User: Here are an antibody Fv and its target, a carrier domain of linear gramicidin synthase subunit C from Brevibacillus parabrevis.

Target: EPRNQAEELIASIWSQVLGVEKVGIHDNFFELGGHSLLATRVISRLREVFGVEQSVRSIFEHPTIDAWSEQTAALQ

Starting design: VH: QVQLVQSGAEVKKPGSSVKVSCKASGGTFSNAEVSWVRQAPGQGLEYLGWIVVINGGTKYNEKFKGRVTITADKSTSTAYMELSSLRSEDTAVYYCARSLDIFDPDDFLKYWGQGTMVTVSS VL: DVVMTQSPLSLPVTLGQPASISCRSSQSLYLDPDEDLLYWFQQRPGQSPRRLIYKASNRSSGVPDRFSGSGSGTDFTLKISRVEAEDVGVYYCMQALHTPLTFGQGTKLEIK

Computed backbone of the complex, before any changes:
């Protein structure tokens, strides 16, 4: 359900870290089996790939790909 | 310091429901990740599920097939676990466990409540 | 579900002697270097579980230095260098990488 290449890459990172085959852009990270330990790894990977300065807090406050992407783009 | 105080022991009939509370003091409750774990008499530990308080996200062990509901009330700093359609094999001590702050991953499952005995008997 | 297998299940130990408990996971728990999501808990008689070790080898605050954890991947060990009377209880390993979180069967440590 990703709408562009950025969302596809974010979904791939979540899928890899969570061990989940498919991730939709409206799926809640924590309802897919994510917890605080995995959130830290996801943010680290997203920083590496996108060069963004986002804290672990960002995924807790914006736990879906579409919400996280919108918030991150607004800050850049 | 963080304290987790659970509700008192309960005796229930098969087919009924139980709702166990876990009141937190210390730390910021909205930053909490609260897990529920049970232990049948003489047996090991079994994970039920969790809630992430800040966004309300829950994940349940599929073994319970929707019989478990985990909620949180920020105004009272209290998490709840409700188990429905009780069976005799649900007799166990139910524990809540939490991190102090979800932004410090080294606190994962560091703090435990005292446990709540739930007995299901006909 | 990831199966966590502990050995031994019963561990009688002479006071002052070392003890070692093995935990094997049916799937790798490796996340990153020094980040195997394997945890050890102690449950003294009549008490709630207490976290001893997080991420395979890190001692929780307040846990005596006679406890140590090691291992990676699928094979992990908890060691107690000198068993004291207060160490009596059941020890559980737990994995936190795969959903649902799962525990080993427990190892009951007793003083003989």
């Amino acid at each position: 359900e990703p709408r562009n290449q950025a969302e596809e890459l974010i979904a791939s990172i979540w899928s890899q870290v969570l061990g989940v085959e498919k991730v939709g852009i409206h799926d809640n990270f924590f309802e897919l089996g994510g917890h605080s330990l995995l959130a830290t790894r996801v943010i680290s990977r997203l920083r590496e790939v996108f060069g963004v300065e986002q804290s672990v807090r960002s995924i807790f406050e914006h736990p879906t790909i579409d919400a996280w992407s919108e918030q991150t783009a607004a800050l850049q | 310091q963080v304290q987790l105080v659970q509700s008192g022991a309960e005796v229930k009939k098969p087919g009924s429901s139980v709702k166990v509370s876990c009141k937190a003091s210390g730390g910021t409750f909205s930053n909490a990740e609260v897990s529920w774990v049970r232990q049948a008499p003489g047996q090991g530990l079994e994970y039920l599920g969790w809630i992430v308080v800040i966004n309300g996200g829950t994940k349940y062990n599929e073994k319970f097939k929707g019989r478990v509901t985990i909620t949180a009330d920020k105004s009272t700093s209290t998490a709840y676990m409700e188990l429905s359609s009780l069976r005799s094999e649900d007799t166990a001590v139910y524990y809540c466990a939490r991190s102090l702050d979800i932004f410090d991953p080294d606190d994962f499952l560091k703090y435990w409540g005292q446990g709540t005995m739930v007995t299901v008997s006909s | 579900d990831v199966v966590m297998t502990q050995s031994p299940l019963s561990l009688p130990v002479t006071l002052g002697q070392p003890a070692s408990i093995s935990c094997r996971s049916s799937q790798s728990l490796y996340l990153d270097p020094d980040e195997d999501l394997l945890y050890w808990f102690q449950q003294r008689p009549g008490q709630s579980p207490r976290r001893l070790i997080y991420k395979a080898s890190n001692r929780s605050s307040g846990v005596p230095d006679r406890f140590s954890g090691s291992g990676s991947g699928t094979d992990f060990t908890l060691k107690i260098s000198r068993v004291e009377a207060e160490d009596v209880g059941v020890y559980y390993c737990m994995q936190a990488l795969h959903t649902p979180l799962t525990f080993g069967q427990g190892t009951k440590l007793e003083i003989k």

How does the design sit on the target?

Expert: The structures and binding outcomes here are all a model's predictions, not measurements. Numbering is sequential along each chain.

Heavy-chain V52, I54 and N55 in CDR-H2, with I102 and F103 in CDR-H3, gather around target F60. Heavy-chain W50 lies along the target loop from G33 to H35, and heavy-chain E33 hydrogen-bonds to the side chain and backbone of target S36. The light chain meets the target helix bearing L37, L38 and R41, where light-chain D32 forms a salt bridge with the arginine.

User: What does I to L at heavy-chain position 102 do?

Expert: The swap is predicted to be neutral. Both side chains rest against target F60, and they match in size and nonpolar character, so moving the branch appears to matter little. The start remains the running best.

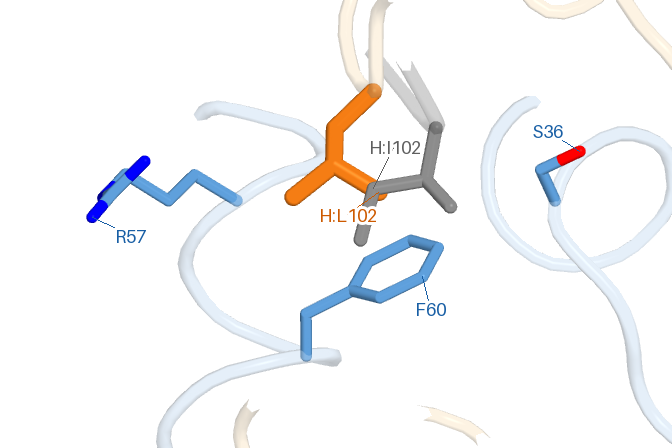
I to L at heavy-chain position 102, with the old side chain gray, the new one orange, and target S36, R57 and F60 blue. In every panel, a dashed line is a polar contact in that particular model; the description keeps to bonds found in a majority of the models.

User: And N to M at heavy-chain position 55?

Expert: This design is less likely to bind, by the model. Heavy-chain N55 touches target F30 and P63 and hydrogen-bonds to the F60 backbone. Methionine lacks the amide for that bond, a possible cause, though the model cannot place this design reliably.

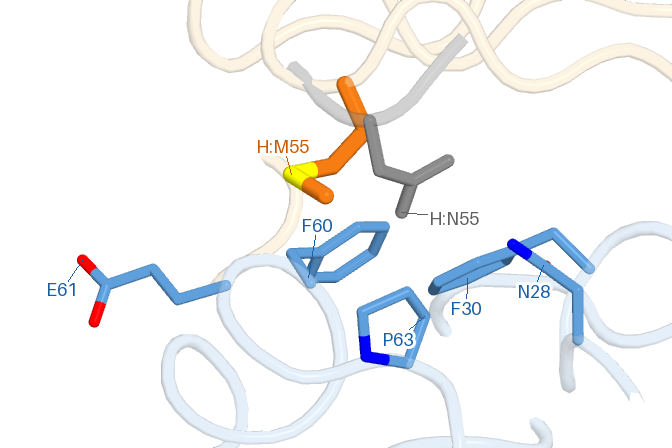
N to M at heavy-chain position 55, near target F30, F60 and P63.

User: What about E to Y at heavy-chain position 33 with N to F at heavy-chain position 55?

Expert: The pair is predicted to be deleterious. Bulky rings replace the side chains that hydrogen-bond to target S36 and the F60 backbone. No dependable pose emerges, and neither swap can be blamed alone.

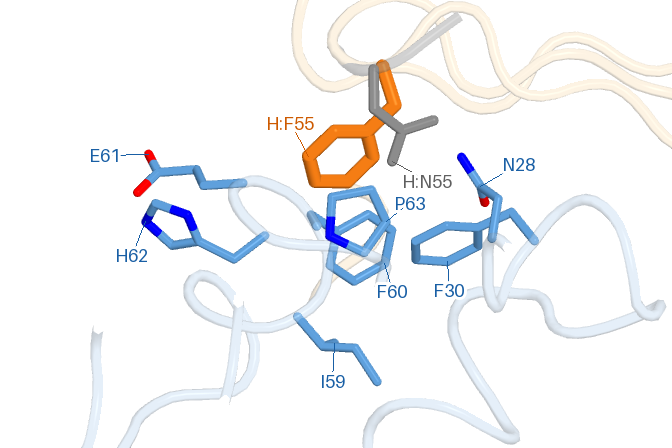
N to F at heavy-chain position 55, laid onto the earlier design's pose beside target F30, F60 and P63.

User: How about E to I at heavy-chain position 33 with L to F at light-chain position 31?

Expert: This design is expected to be a weaker binder. Isoleucine cannot reproduce the glutamate's hydrogen bonds to target S36, while phenylalanine enlarges a side chain lying against target L38 and R41. The new arrangement is too uncertain to show which matters.

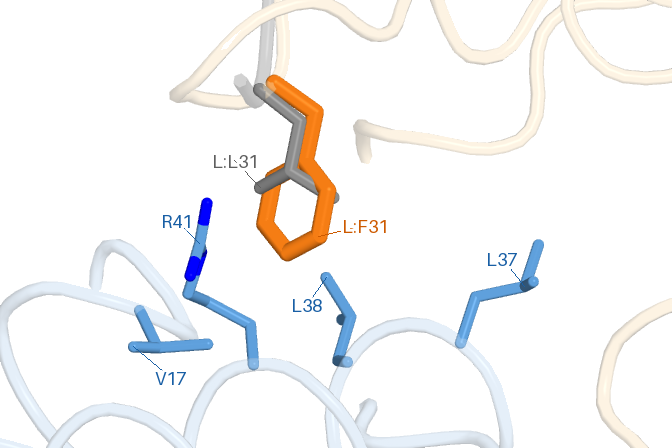
L to F at light-chain position 31, near target L37, L38 and R41.

User: And F to Y at heavy-chain position 108 with L to Q at light-chain position 37?

Expert: By the model, binding is less likely. Both original residues touch target L37, and the phenylalanine also meets target H35. Adding polar groups around a leucine may be unfavorable, but the new contacts cannot be assigned with confidence.

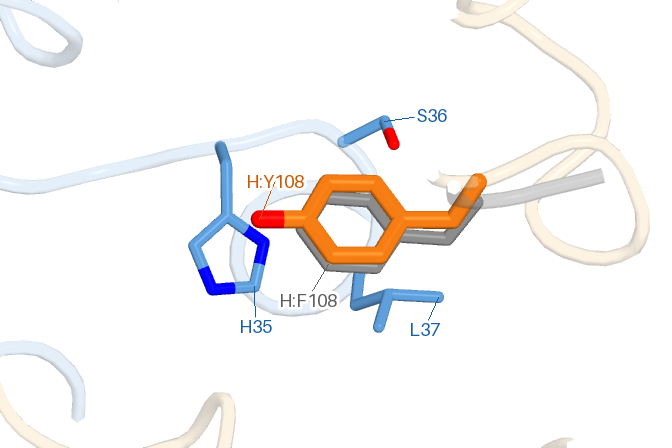
F to Y at heavy-chain position 108, beside target H35, S36 and L37.

User: What happens with F to M at heavy-chain position 103 and A to L at light-chain position 96?

Expert: This design is expected to be a far stronger binder, and both swaps enter the running best. Heavy-chain F103 touches target V56, R57 and F60, whereas methionine keeps only R57. Light-chain position 96 retains its backbone hydrogen bond to target H35.

Elsewhere, heavy-chain E33 trades target H35 for F60, heavy-chain P105 gains target S36, light-chain T99 gains target G33, and heavy-chain F108 leaves target L37. A flexible methionine or a larger leucine might help the interface settle, but their contributions cannot be separated.

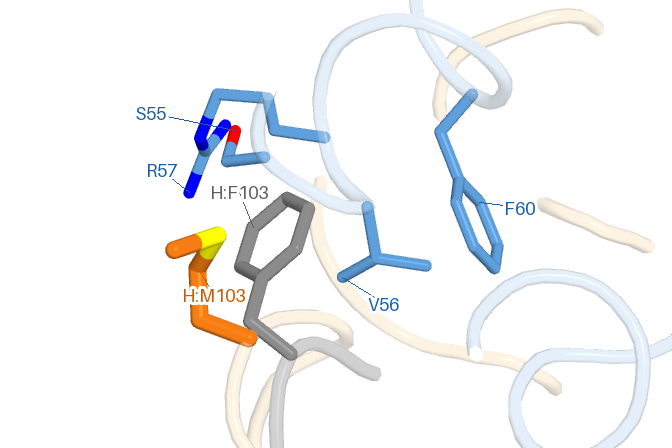
F to M at heavy-chain position 103, near target V56, R57 and F60.

User: From there, what does F to T at heavy-chain position 108 do?

Expert: It is predicted to be deleterious. Threonine gains a hydrogen bond to target S36 but gives up the ring's contact with H35. Heavy-chain E33 also loses target F60, and heavy-chain W50 loses a hydrogen bond to the target F30 backbone. The new bond apparently cannot repay those losses.

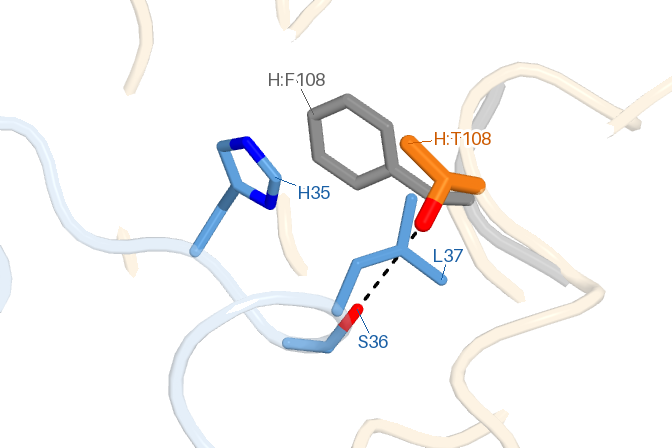
F to T at heavy-chain position 108, beside target H35, S36 and L37.

User: And I to Y at heavy-chain position 102?

Expert: This design is more likely to bind, by the model, and becomes the running best. Tyrosine keeps the contact with target F60 and also reaches R57. An aromatic ring can lie against both a phenylalanine and an arginine's long side chain, which plausibly explains the gain.

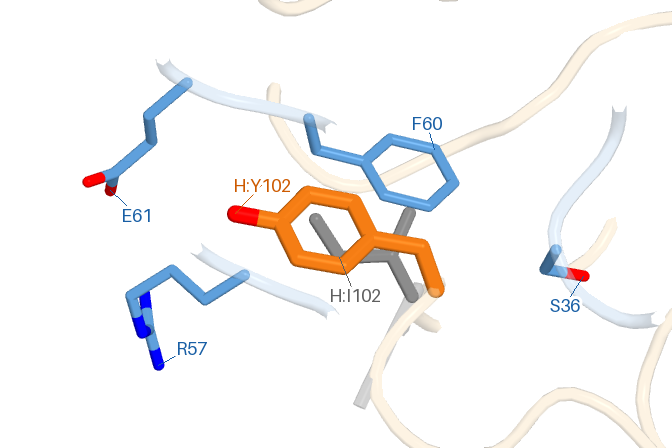
I to Y at heavy-chain position 102, near target R57, F60 and E61.

User: What about E to D at heavy-chain position 33 with Y to A at heavy-chain position 102?

Expert: A weaker binder is expected. Aspartate keeps the charge but is shorter, and the contacts with target S36 and F60 disappear. Alanine still touches target F60 but misses R57. Heavy-chain M103 picks up target F60, seemingly too little to offset the shortened side chains.

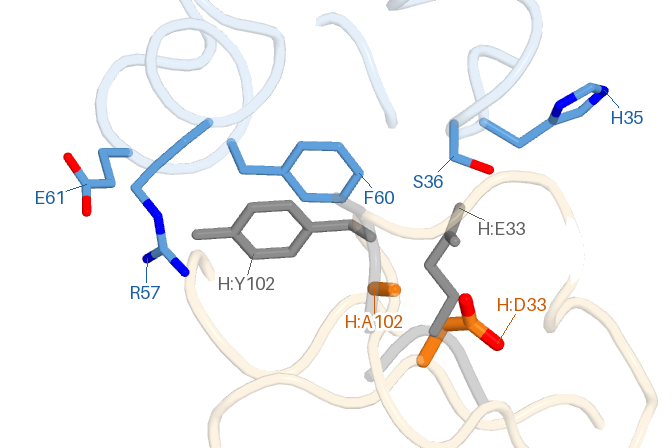
E to D at heavy-chain position 33 and Y to A at heavy-chain position 102, with target S36, R57 and F60.

User: And E to A at heavy-chain position 33 alone?

Expert: That is predicted to be strongly deleterious. Alanine loses the hydrogen bonds to target S36 and the contact with F60, and light-chain L31 slips off target L38. This suggests that position 33 needs enough length to engage the target.

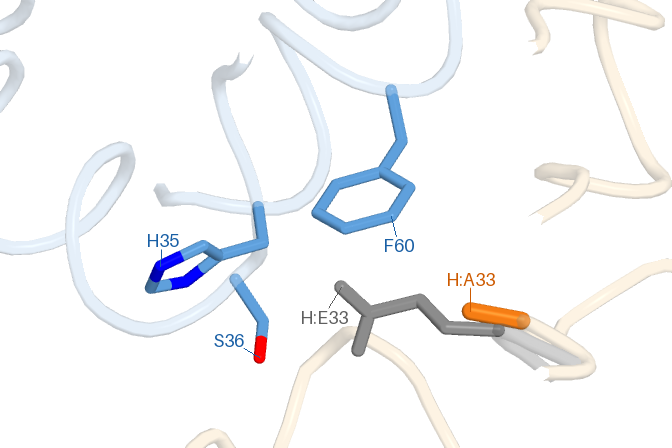
E to A at heavy-chain position 33, near target H35, S36 and F60.

User: How does Y to T at heavy-chain position 102 fare?

Expert: The design is less likely to bind, by the model. Threonine meets target F60 but not R57, supporting the idea that tyrosine's value lies in spanning both.

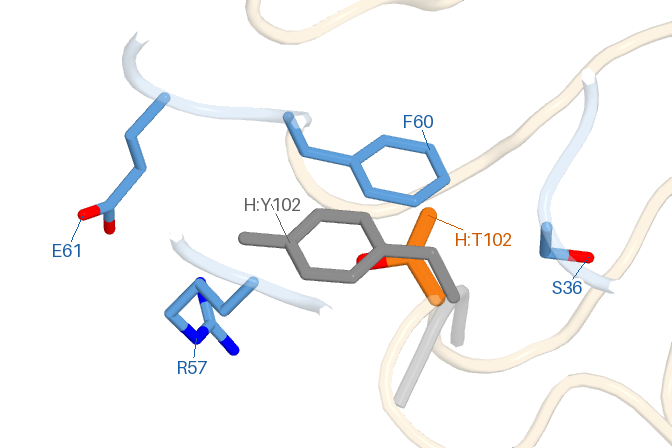
Y to T at heavy-chain position 102, beside target R57 and F60.

User: What about I to N at heavy-chain position 54?

Expert: This design is expected to be a weaker binder. Isoleucine sits against target F60, while asparagine only grazes F60 and E61. A polar amide is probably a poorer cover for that ring.

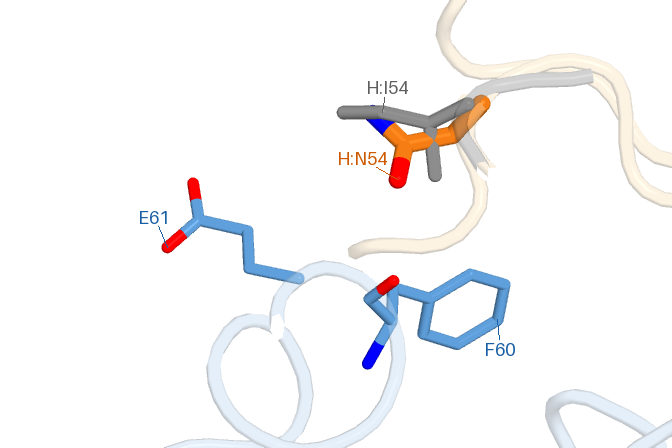
I to N at heavy-chain position 54, near target F60 and E61.

User: And L to F at light-chain position 31 by itself?

Expert: It is predicted to be neutral, so the running best keeps leucine. Either residue contacts target L38 and R41. Heavy-chain P105 gains target T40, while neighboring light-chain residues lose packing against target L37 and R41. The result points to heavy-chain I33 as the problem in the earlier pairing, although the background differs.

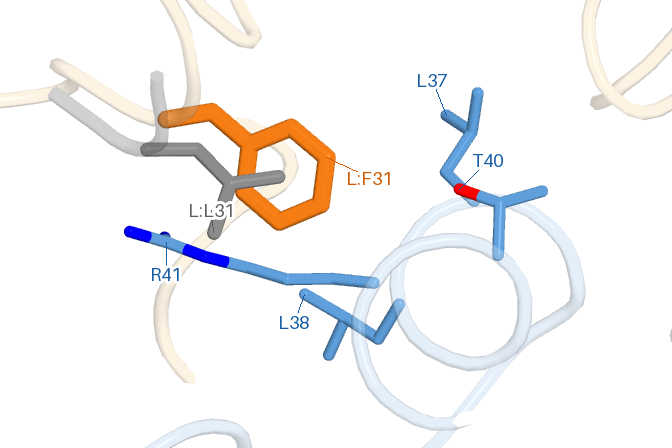
L to F at light-chain position 31, with target L37, L38, T40 and R41.

User: What does Y to L at heavy-chain position 102 do alongside Y to Q at light-chain position 39?

Expert: The design is far less likely to bind, by the model. Leucine keeps target F60 but loses R57, and glutamine loses the tyrosine's faint contact with target L37. These modest changes do not fully explain so large a drop.

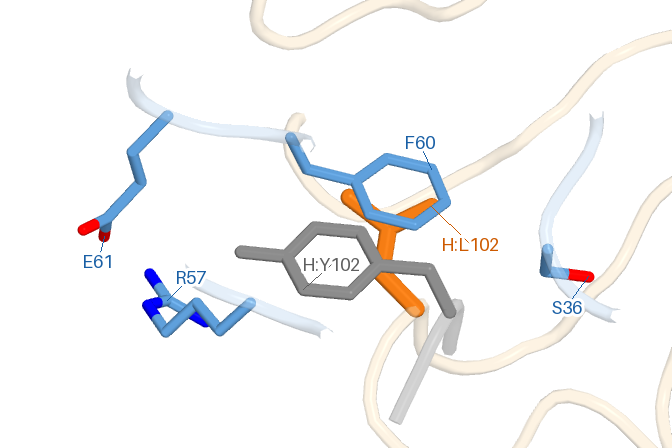
Y to L at heavy-chain position 102, near target R57 and F60.

User: And V to L at heavy-chain position 52 with T to V at light-chain position 99?

Expert: A much weaker binder is expected. Both positions keep their partners, target F30 and F60 for the first and G33 for the second. However, heavy-chain E33 and I54 lose target F60, and heavy-chain W50 loses its bond to the target F30 backbone. New contacts form at target T40 and R45 without making up the difference. The larger leucine may displace its neighbors, though neither swap is isolated.

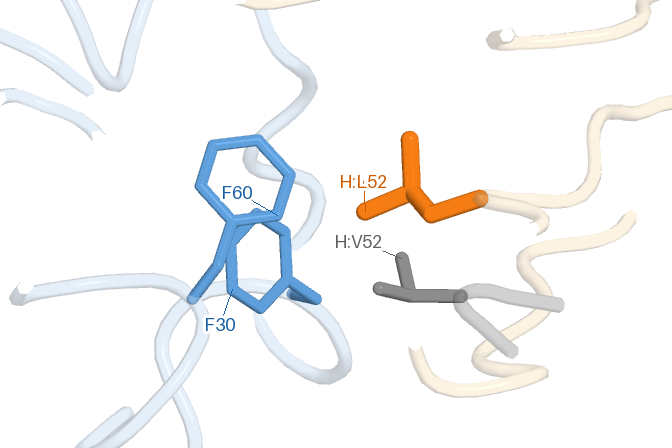
V to L at heavy-chain position 52, beside target F30 and F60.

User: How about E to R at heavy-chain position 33 with L to I at light-chain position 96?

Expert: Together they are predicted to be strongly deleterious. Arginine reverses the charge facing target S36, and isoleucine adds a branch near the backbone that bonds to target H35. Either could disturb the fit, but there is no trustworthy pose to inspect.

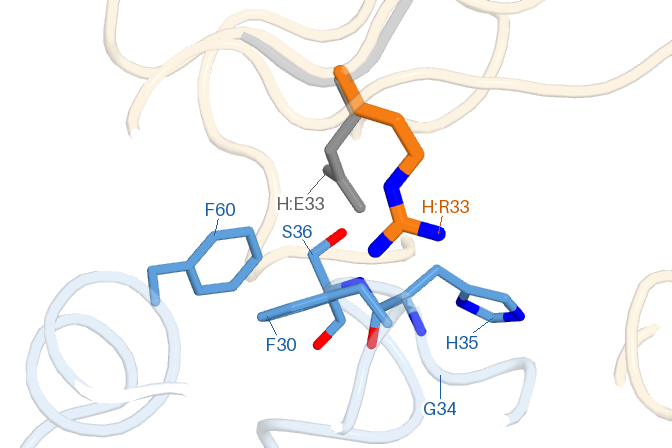
E to R at heavy-chain position 33, laid onto the earlier design's pose near target H35, S36 and F60.

User: And E to M at heavy-chain position 33 with S to D at heavy-chain position 99?

Expert: The pair is predicted to be beneficial and joins the running best. Methionine gives up the hydrogen bonds to target S36 but nestles against H35, S36 and F60, so a long nonpolar side chain may substitute for glutamate. Heavy-chain position 99 has no stable target contact before or after, yet an indirect effect is possible, so neither swap earns sole credit.

At target R41, light-chain D32 exchanges packing for a backbone hydrogen bond and light-chain P33 comes into contact. Light-chain L37 leaves target L37.

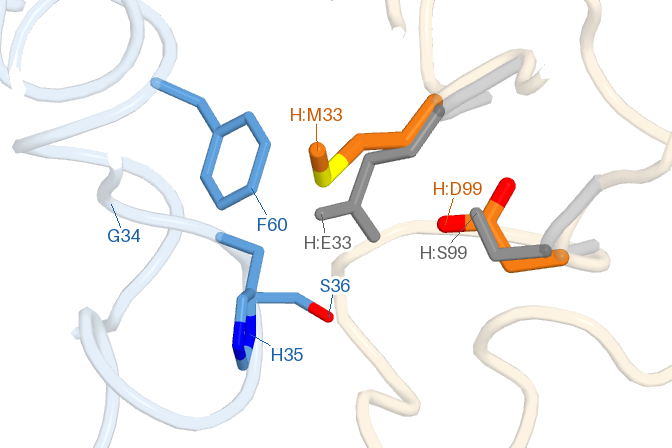
E to M at heavy-chain position 33 and S to D at heavy-chain position 99, with target H35, S36 and F60.

User: Which design ranks best overall?

Expert: It is that one: VH: QVQLVQSGAEVKKPGSSVKVSCKASGGTFSNAMVSWVRQAPGQGLEYLGWIVVINGGTKYNEKFKGRVTITADKSTSTAYMELSSLRSEDTAVYYCARDLDYMDPDDFLKYWGQGTMVTVSS VL: DVVMTQSPLSLPVTLGQPASISCRSSQSLYLDPDEDLLYWFQQRPGQSPRRLIYKASNRSSGVPDRFSGSGSGTDFTLKISRVEAEDVGVYYCMQLLHTPLTFGQGTKLEIK

It carries heavy-chain M33, D99, Y102 and M103 with light-chain L96. It is expected to be a far stronger binder than the start, and its interface is predicted with confidence.

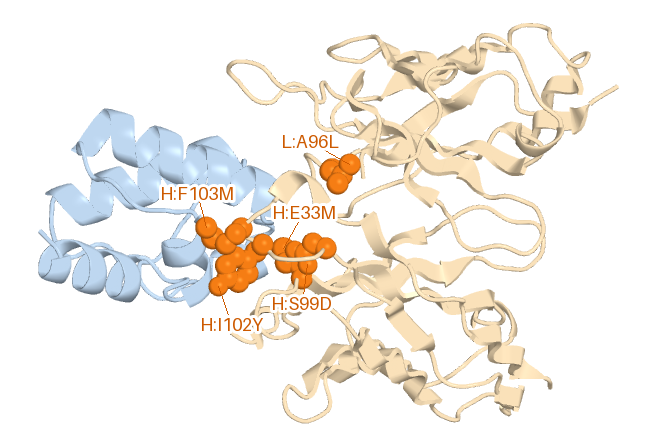
The whole final complex, with the target pale blue, the binder pale orange, and side chains that differ from the start as orange spheres.

User: What does this target want from a binder?

Expert: The predictions favor largely nonpolar cover around target F60, from heavy-chain V52, I54 and an aromatic Y102 that also reaches target R57, with heavy-chain N55 bonding to the F60 backbone. Around target H35 and S36, they favor the heavy-chain rings W50 and F108 and a long side chain at heavy-chain position 33: glutamate or, better, methionine paired with heavy-chain D99. Heavy-chain M103 and light-chain L96 are likewise favored as a pair.

Target R41 accepts leucine or phenylalanine at light-chain position 31 and forms modelled salt bridges with light-chain D34 and E35, though no swap tests those acids.

The predictions argue against short side chains at heavy-chain positions 33, 102 and 108, and against a polar amide at heavy-chain position 54. Less certainly, because the evidence comes from paired swaps, they discourage arginine or tyrosine at heavy-chain position 33, extra bulk at heavy-chain position 52, and glutamine beside target L37.